Nanobody variants against a Bradyrhizobium DUF3253 protein

The target is a DUF3253 domain-containing protein from Bradyrhizobium. Its binding site combines helices, which expose both nonpolar and charged side chains, with neighboring loops.

Target sequence: MTNETPGEAPTFDSTLRWDEVELPSPIAESDLDDVLFSVMQPQWRKTAMILVKADERCRERSWPIGLAVLAARVQALAEAGRIDHQGELRYWRFSEVRLKP

Starting nanobody: EVQLVESGGGLVQAGGSLRLSCAASGFTVSNYLMYWYRQAPGKQRVVVASIFKKDDIDYSNSVKGRFTISRDNAKNTVYLQMNSLKPEDTAVYYCARADVSPDGVSLHWGQGTQVTVSS

Computed backbone of the complex, before any changes:
Amino acid sequence: MTNETPGEAPTFDSTLRWDEVELPSPIAESDLDDVLFSVMQPQWRKTAMILVKADERCRERSWPIGLAVLAARVQALAEAGRIDHQGELRYWRFSEVRLKP
Amino acid sequence: EVQLVESGGGLVQAGGSLRLSCAASGFTVSNYLMYWYRQAPGKQRVVVASIFKKDDIDYSNSVKGRFTISRDNAKNTVYLQMNSLKPEDTAVYYCARADVSPDGVSLHWGQGTQVTVSS
Repeated sequence: MTNETPGEAPTFDSTLRWDEVELPSPIAESDLDDVLFSVMQPQWRKTAMILVKADERCRERSWPIGLAVLAARVQALAEAGRIDHQGELRYWRFSEVRLKP
Repeated sequence: EVQLVESGGGLVQAGGSLRLSCAASGFTVSNYLMYWYRQAPGKQRVVVASIFKKDDIDYSNSVKGRFTISRDNAKNTVYLQMNSLKPEDTAVYYCARADVSPDGVSLHWGQGTQVTVSS
């Protein structure tokens, strides 16, 4: 899954689903949600930007949470209607999210 | 191959301005998350600013209101306009392209350009 396969249709950046994730103790789902909401805005933001900023926050806290796990949580939040999204969220550079008003 | 070449650094008095340029080759800058980092002597590299697409821009708190990141797609170049410079801004400034994947973020770095702000 890289940007180095020229001339082919893009593959998804990740297909990990939230129901496949086991968070390492003591990190709770709500802890990830707090991080994710903290890097979102009422304006549209690219999913890739959100994931990188959330990853930075996780590393500051020494949380071993990878980008695929964060993306799975973003997908879950969007499916639950807790954030807005547009585009295919599994294409991180070609989708966007925002906080609901 | 992927190359990033920074320019525009130099010596400037506190309160002054500099404009850094990052000329990219081997990829199209508008398709990637692009960063400016800086590294002060004896410190780790830290994020200064980022840009992705038209309006997805962030700044570190220490530079908000003073620095502006921008992009010229026709020249495949990213800029950092630095105003109201302080001695604390003294650092080597690096341009970076972020590759974002499930495996994490990997950065392609430029060689850096020295900015020195004298009081």

The target's helices supply Ala48, Met49, Val52, Lys53, Asp55, Glu56, Arg59, Leu67 and Ala68, and its loops add Asp13, Arg45, Lys46, Gly66, Trp92 and Arg93. Numbering runs sequentially along each chain, without an antibody scheme. Nothing here is measured: all structures and binding effects are computed predictions. Each variant mutates the template, meaning the best nanobody so far.

Q: Binder Tyr32 in CDR1 hydrogen-bonds to target Asn3, and Phe52 in CDR2 rests against target Lys46, Ala48 and Arg93. What does Y32F+F52L do?

A: It is predicted to weaken binding. No reliable binding arrangement emerges. Losing the hydroxyl at 32, the ring at 52, or both could be responsible.

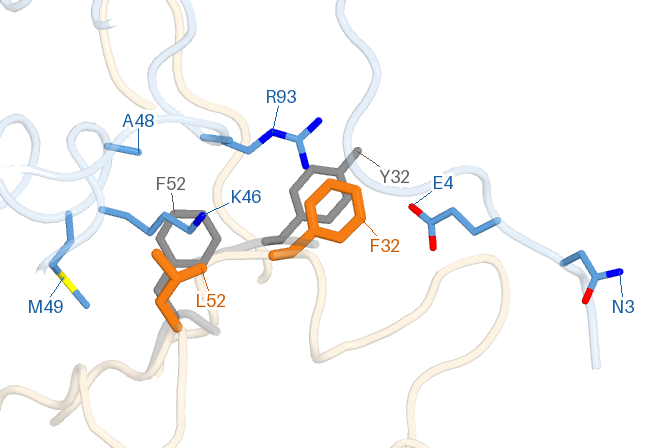
Y32F+F52L, with old side chains gray, new ones orange, and target Asn3, Glu4, Lys46, Ala48, Met49 and Arg93 blue. Throughout, dashed lines are the polar contacts of just the one model drawn; the text follows the consensus of the predictions, so the two can differ.

Q: Val100 in CDR3 touches target Val52 and Trp92. How does V100L fare?

A: It comes out ahead in the prediction and becomes the template. Leu100 keeps both contacts and adds target Ala48 and Leu67, probably filling this hydrophobic patch more fully. Binder Pro102 leaves target Asp13 and Trp92 and forms backbone-to-backbone hydrogen bonds with Leu67 and Ala68.

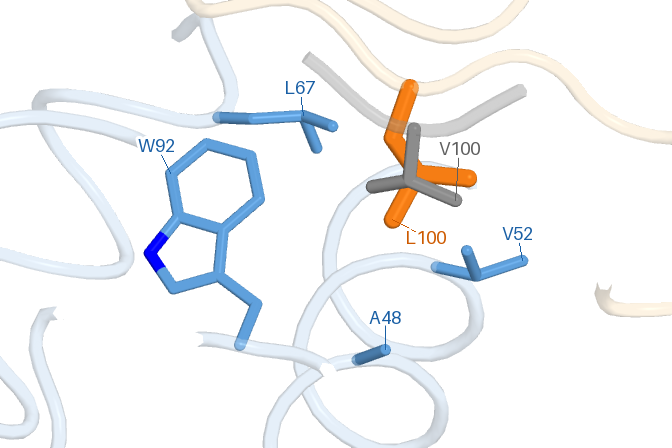
V100L beside target Ala48, Val52, Leu67 and Trp92.

Q: Binder Phe52 still lies against target Lys46, Ala48 and Arg93. What follows from F52H?

A: The variant is expected to be a much weaker binder, and it cannot be placed with confidence. Histidine's smaller, more polar ring may be a poor match for alanine and the hydrocarbon stems of lysine and arginine.

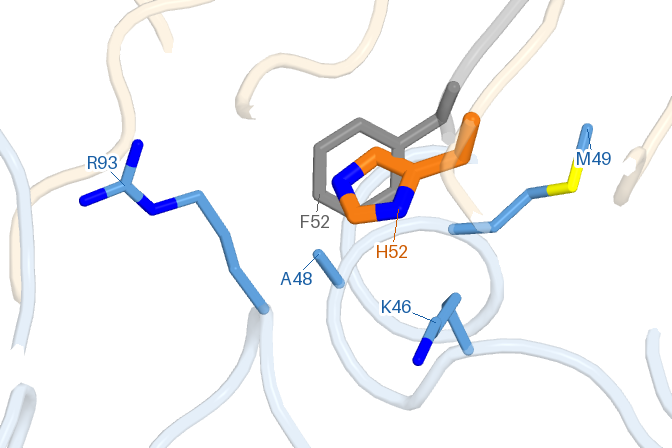
F52H with target Lys46, Ala48, Met49 and Arg93.

Q: Val105 in CDR3 contacts target Leu67. What happens with V105F?

A: The mutation is predicted to destabilize the complex. Phe105 meets target Val52, Asp55, Glu56 and Arg59, and its backbone hydrogen-bonds to Arg59. Trading Leu67 for mostly charged neighbors probably suits a nonpolar ring poorly.

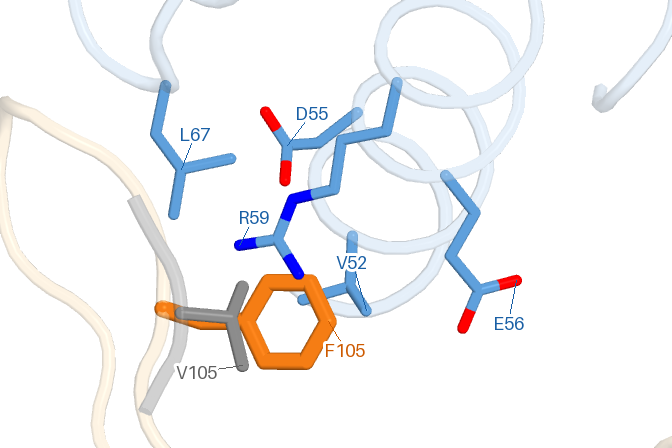
V105F among target Val52, Asp55, Glu56, Arg59 and Leu67.

Q: What if V105Y replaces that same valine next to target Leu67?

A: This too comes out behind in the prediction. Tyr105 touches target Val52 and Arg59, with a backbone hydrogen bond to the latter, while binder Tyr35 gains contact with Val52. Both aromatic replacements lose Leu67, suggesting that a compact side chain fits better.

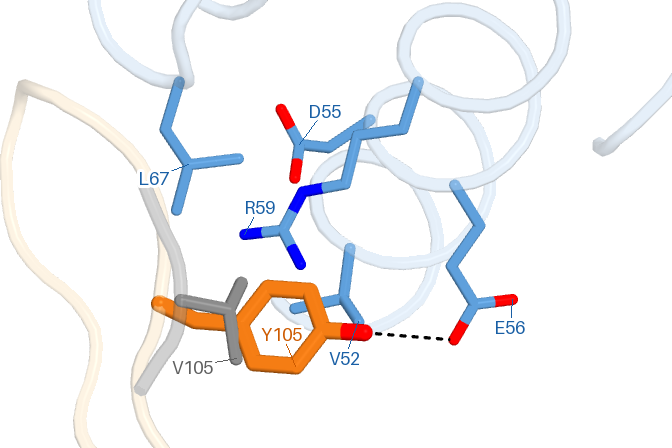
V105Y among target Val52, Asp55, Glu56, Arg59 and Leu67.

Q: In this template, Tyr32 hydrogen-bonds to target Glu4, and Phe52 covers target Lys46, Ala48 and Arg93. What does Y32F+F52S do?

A: A weaker binder is expected. The nanobody docks differently, with Phe32 making no lasting contact and Ser52 just grazing target Ser38. Removing the ring at 52 may undo the original fit, though the mutations' effects cannot be separated.

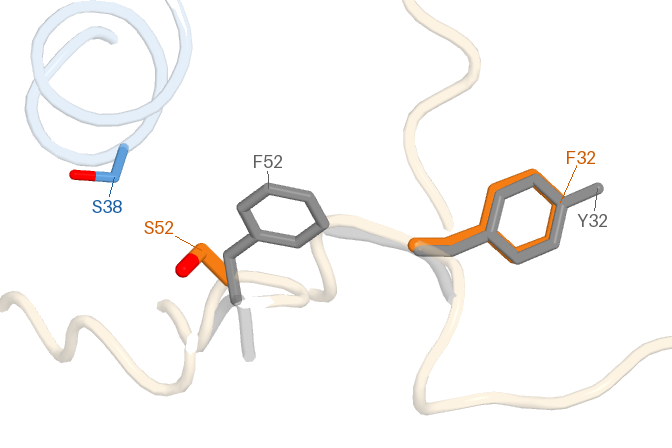
Y32F+F52S near target Ser38, with the old binder superimposed on the new pose.

Q: Two of binder Phe52's partners, target Lys46 and Arg93, are positively charged. How does F52D fare?

A: It is predicted to weaken binding sharply. No dependable pose is found. This spot seems to need a broad nonpolar surface more than a complementary charge.

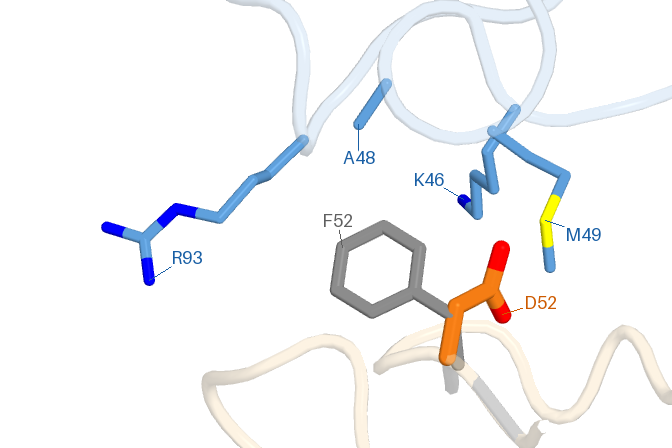
F52D superimposed on the template's pose, with target Lys46, Ala48, Met49 and Arg93.

Q: Leu33 in CDR1 sits against target Met49 and Val52. What comes of L33M?

A: Predicted binding is essentially unchanged, so the template keeps leucine. Met33 retains both contacts and adds target Ala48, and binder Tyr35 picks up Val52. Methionine's flexibility may offset the extra packing.

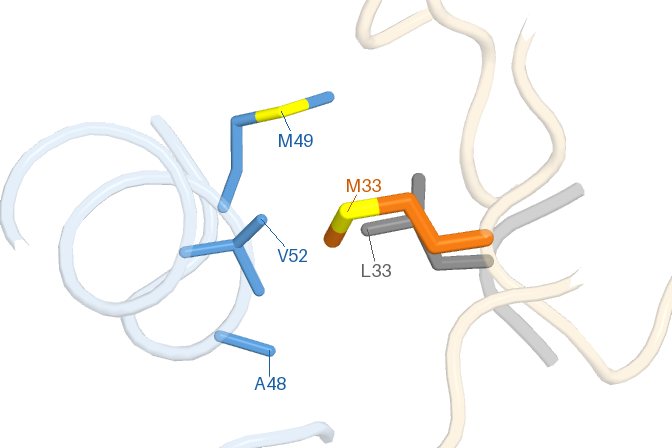
L33M beside target Ala48, Met49 and Val52.

Q: Pro102 in CDR3 makes backbone hydrogen bonds with target Leu67 and Ala68. What is the effect of P102L?

A: It is predicted to destabilize the complex. Both bonds survive, Leu102 touches target Ser14 and Ala68, and binder Tyr35 gains target Val52. The contacts do not explain the loss, but proline's ring may help hold the loop in shape.

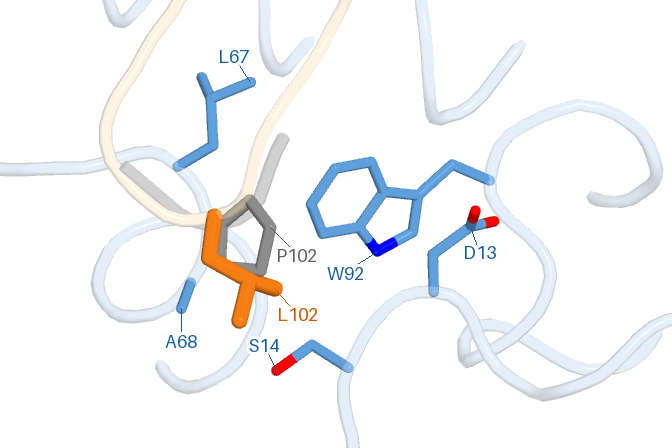
P102L with target Asp13, Ser14, Leu67, Ala68 and Trp92.

Q: Binder Tyr35 in CDR1 hydrogen-bonds to target Glu56, and binder Val105 touches target Leu67. What about Y35M+V105K?

A: The pair comes out far behind in the prediction, with no trustworthy placement. Methionine lacks the hydroxyl that bonds to Glu56, and lysine brings charge to a nonpolar contact, so either could contribute.

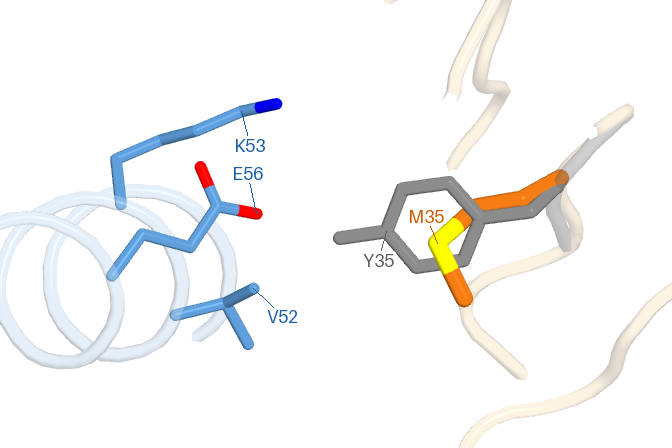
Y35M superimposed on the template's pose, with target Val52, Lys53 and Glu56.

Q: Asp56 in CDR2 forms a salt bridge with target Arg45, hydrogen-bonds to the Lys46 backbone and touches Met49. Asp103 in CDR3 only brushes target Gly66 and Leu67. What does D56I+D103R do?

A: A much weaker binder is expected. Its position on the target is uncertain. Isoleucine cannot reproduce Asp56's polar bonds, a plausible cause, but the charge reversal at 103 may also matter.

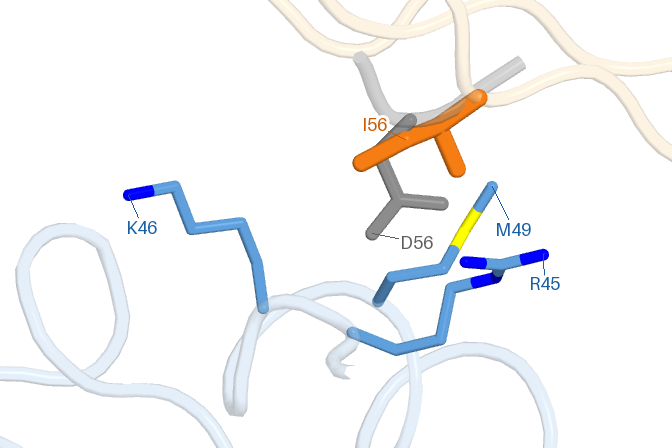
D56I with target Arg45, Lys46 and Met49.

Q: Asp58 in CDR2 forms salt bridges with target Arg45 and Lys53. How does D58E compare?

A: It comes out about level in the prediction and is not kept. Glu58 holds both bridges and leans on target Lys53, while binder Asp56 loses its bond to the target Lys46 backbone. Charge appears to matter more than length here.

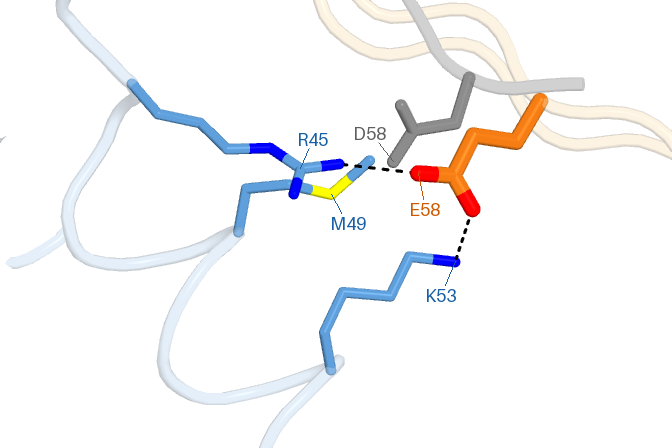
D58E beside target Arg45, Met49 and Lys53.

Q: Binder Phe52 contacts target Lys46, Ala48 and Arg93, while binder Pro102 bonds to the target backbone at Leu67 and Ala68. What follows from F52D+P102G?

A: The pair is predicted to destabilize the complex severely, and no clear docking emerges. F52D alone already carries a large predicted penalty, so glycine's share is unknown.

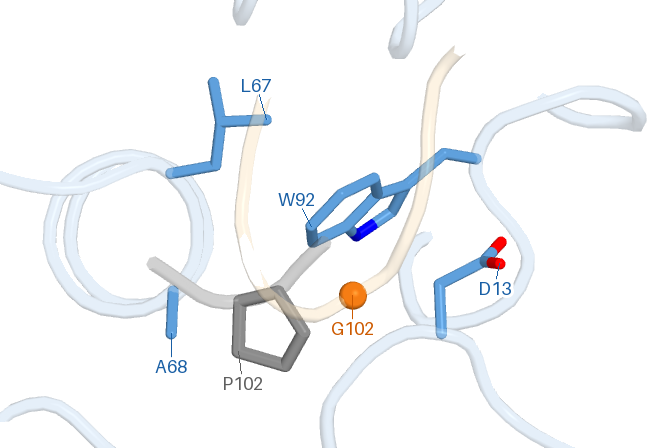
P102G with target Asp13, Leu67, Ala68 and Trp92.

Q: Asn31 in CDR1 hydrogen-bonds through its backbone to target Arg93, which binder Phe52 touches along with Lys46 and Ala48. What does N31D+F52Y do?

A: It is predicted to strengthen binding, and both mutations enter the template. Asp31 has no persistent contact, while Tyr52 lies against target Lys46, Ala48 and Met49. Tyrosine preserves the six-membered ring that the other replacements lack, and aspartate may complement the nearby positive charge. Neither can be credited alone.

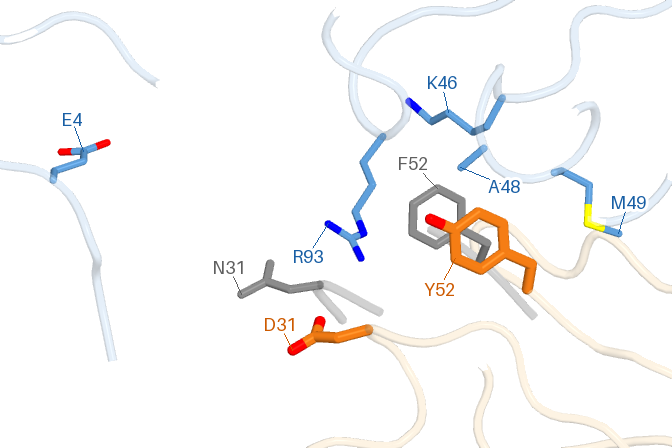
N31D+F52Y with target Glu4, Lys46, Ala48, Met49 and Arg93.

Q: How does P102E, at the binder proline bonded to target Leu67 and Ala68, affect this template?

A: The variant comes out far behind in the prediction. Glu102 touches target Ser14 and Ala68 but keeps only the backbone bond to Ala68. As with leucine, the loop probably loses rigidity, and here a hydrogen bond goes too.

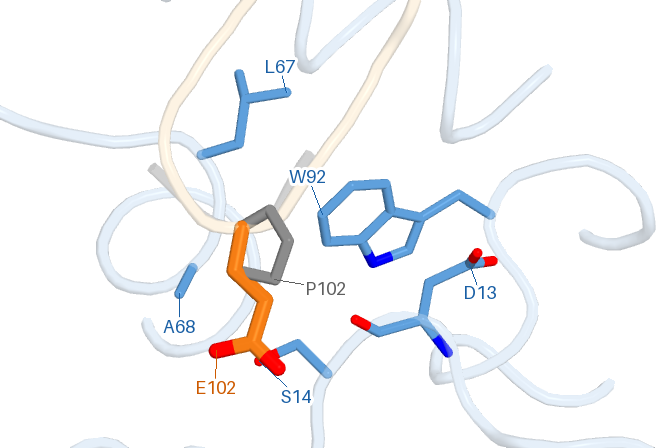
P102E with target Asp13, Ser14, Leu67, Ala68 and Trp92.

Q: Binder Asp103 makes glancing contact with target Gly66 and Leu67. What happens with D103T?

A: Binding is predicted to stay about the same, so aspartate remains. Thr103 skims the same residues, suggesting that the negative charge contributes little.

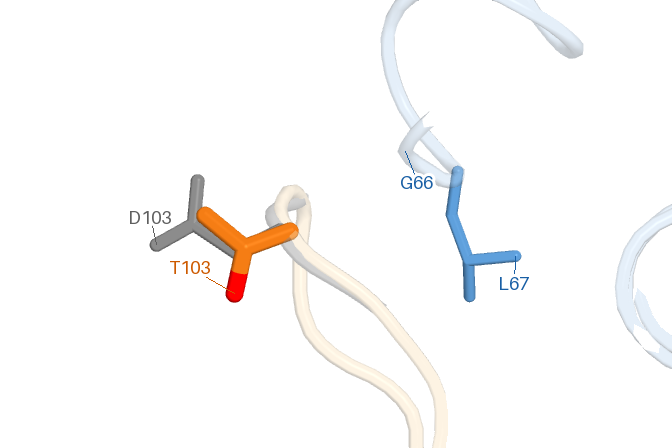
D103T near target Gly66 and Leu67.

Q: Ser101 in CDR3 lightly touches target Leu67 and Trp92, as binder Asp103 does Gly66 and Leu67. How does S101M+D103L fare?

A: It is predicted to weaken binding greatly. Both new residues keep the same faint contacts, and binder Lys53 now lies near target Arg93, a like charge. These contacts hardly explain so large a loss, though exposed hydrophobic side chains might unsettle the loop.

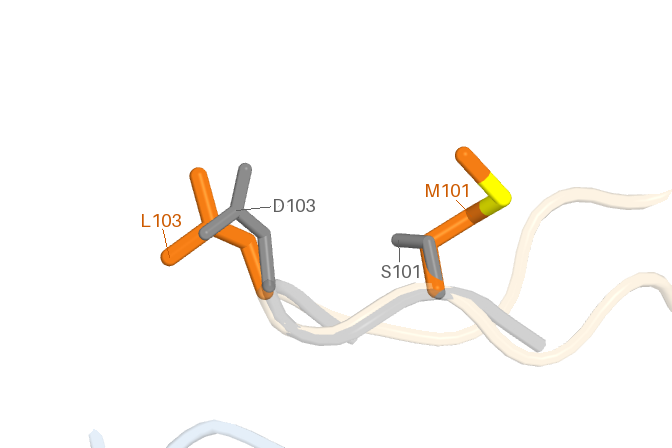
S101M+D103L, with no target residue close enough to draw.

Q: Lys54 in CDR2 has no consistent contact with the target. What does K54P do?

A: The variant is expected to be a stronger binder and becomes the template. Pro54 also stays clear of the target. Binder Asp31 gains a backbone hydrogen bond to target Arg93, although binder Lys53 brings its positive charge near that arginine. The benefit may be indirect, through a stiffer CDR2 or one less positive charge.

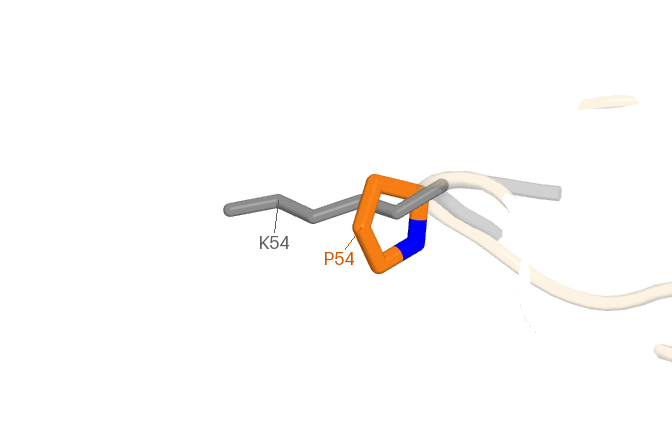
K54P, with no target residue close enough to draw.

The best design overall carries N31D+F52Y+K54P+V100L. It comes out far ahead of the start in the prediction, with a confidently modelled interface.

Final nanobody: EVQLVESGGGLVQAGGSLRLSCAASGFTVSDYLMYWYRQAPGKQRVVVASIYKPDDIDYSNSVKGRFTISRDNAKNTVYLQMNSLKPEDTAVYYCARADLSPDGVSLHWGQGTQVTVSS

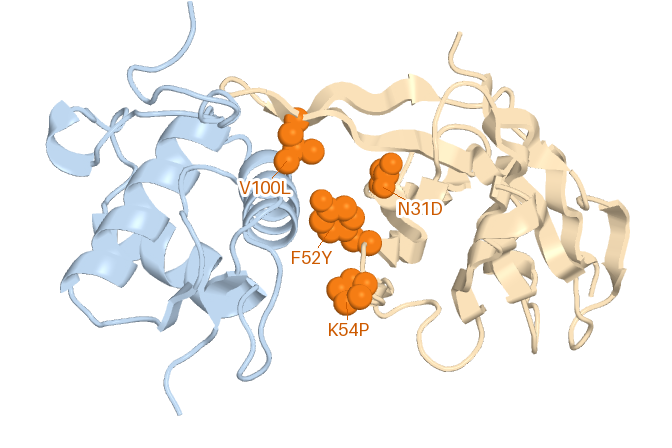
The final complex, with the target pale blue, the binder pale orange and side chains that differ from the start as orange spheres.

The predictions favor a hydrophobic center on the binder: leucine at 100 against target Ala48, Val52, Leu67 and Trp92, leucine or methionine at 33, compact valine at 105, and tyrosine or phenylalanine at 52. Around it, binder Asp56 pairs with target Arg45, either acid at 58 bridges target Arg45 and Lys53, and binder Tyr35 and Ser50 hydrogen-bond to target Glu56 and Lys53, respectively. Proline is favored at binder positions 54 and 102, possibly for loop shape.

The predictions argue against histidine or nonaromatic residues at binder position 52, aromatic rings at 105, and replacing Pro102. They also disfavor Y35M+V105K, D56I+D103R and S101M+D103L as pairs. Added contacts alone do not ensure stronger predicted binding to this target.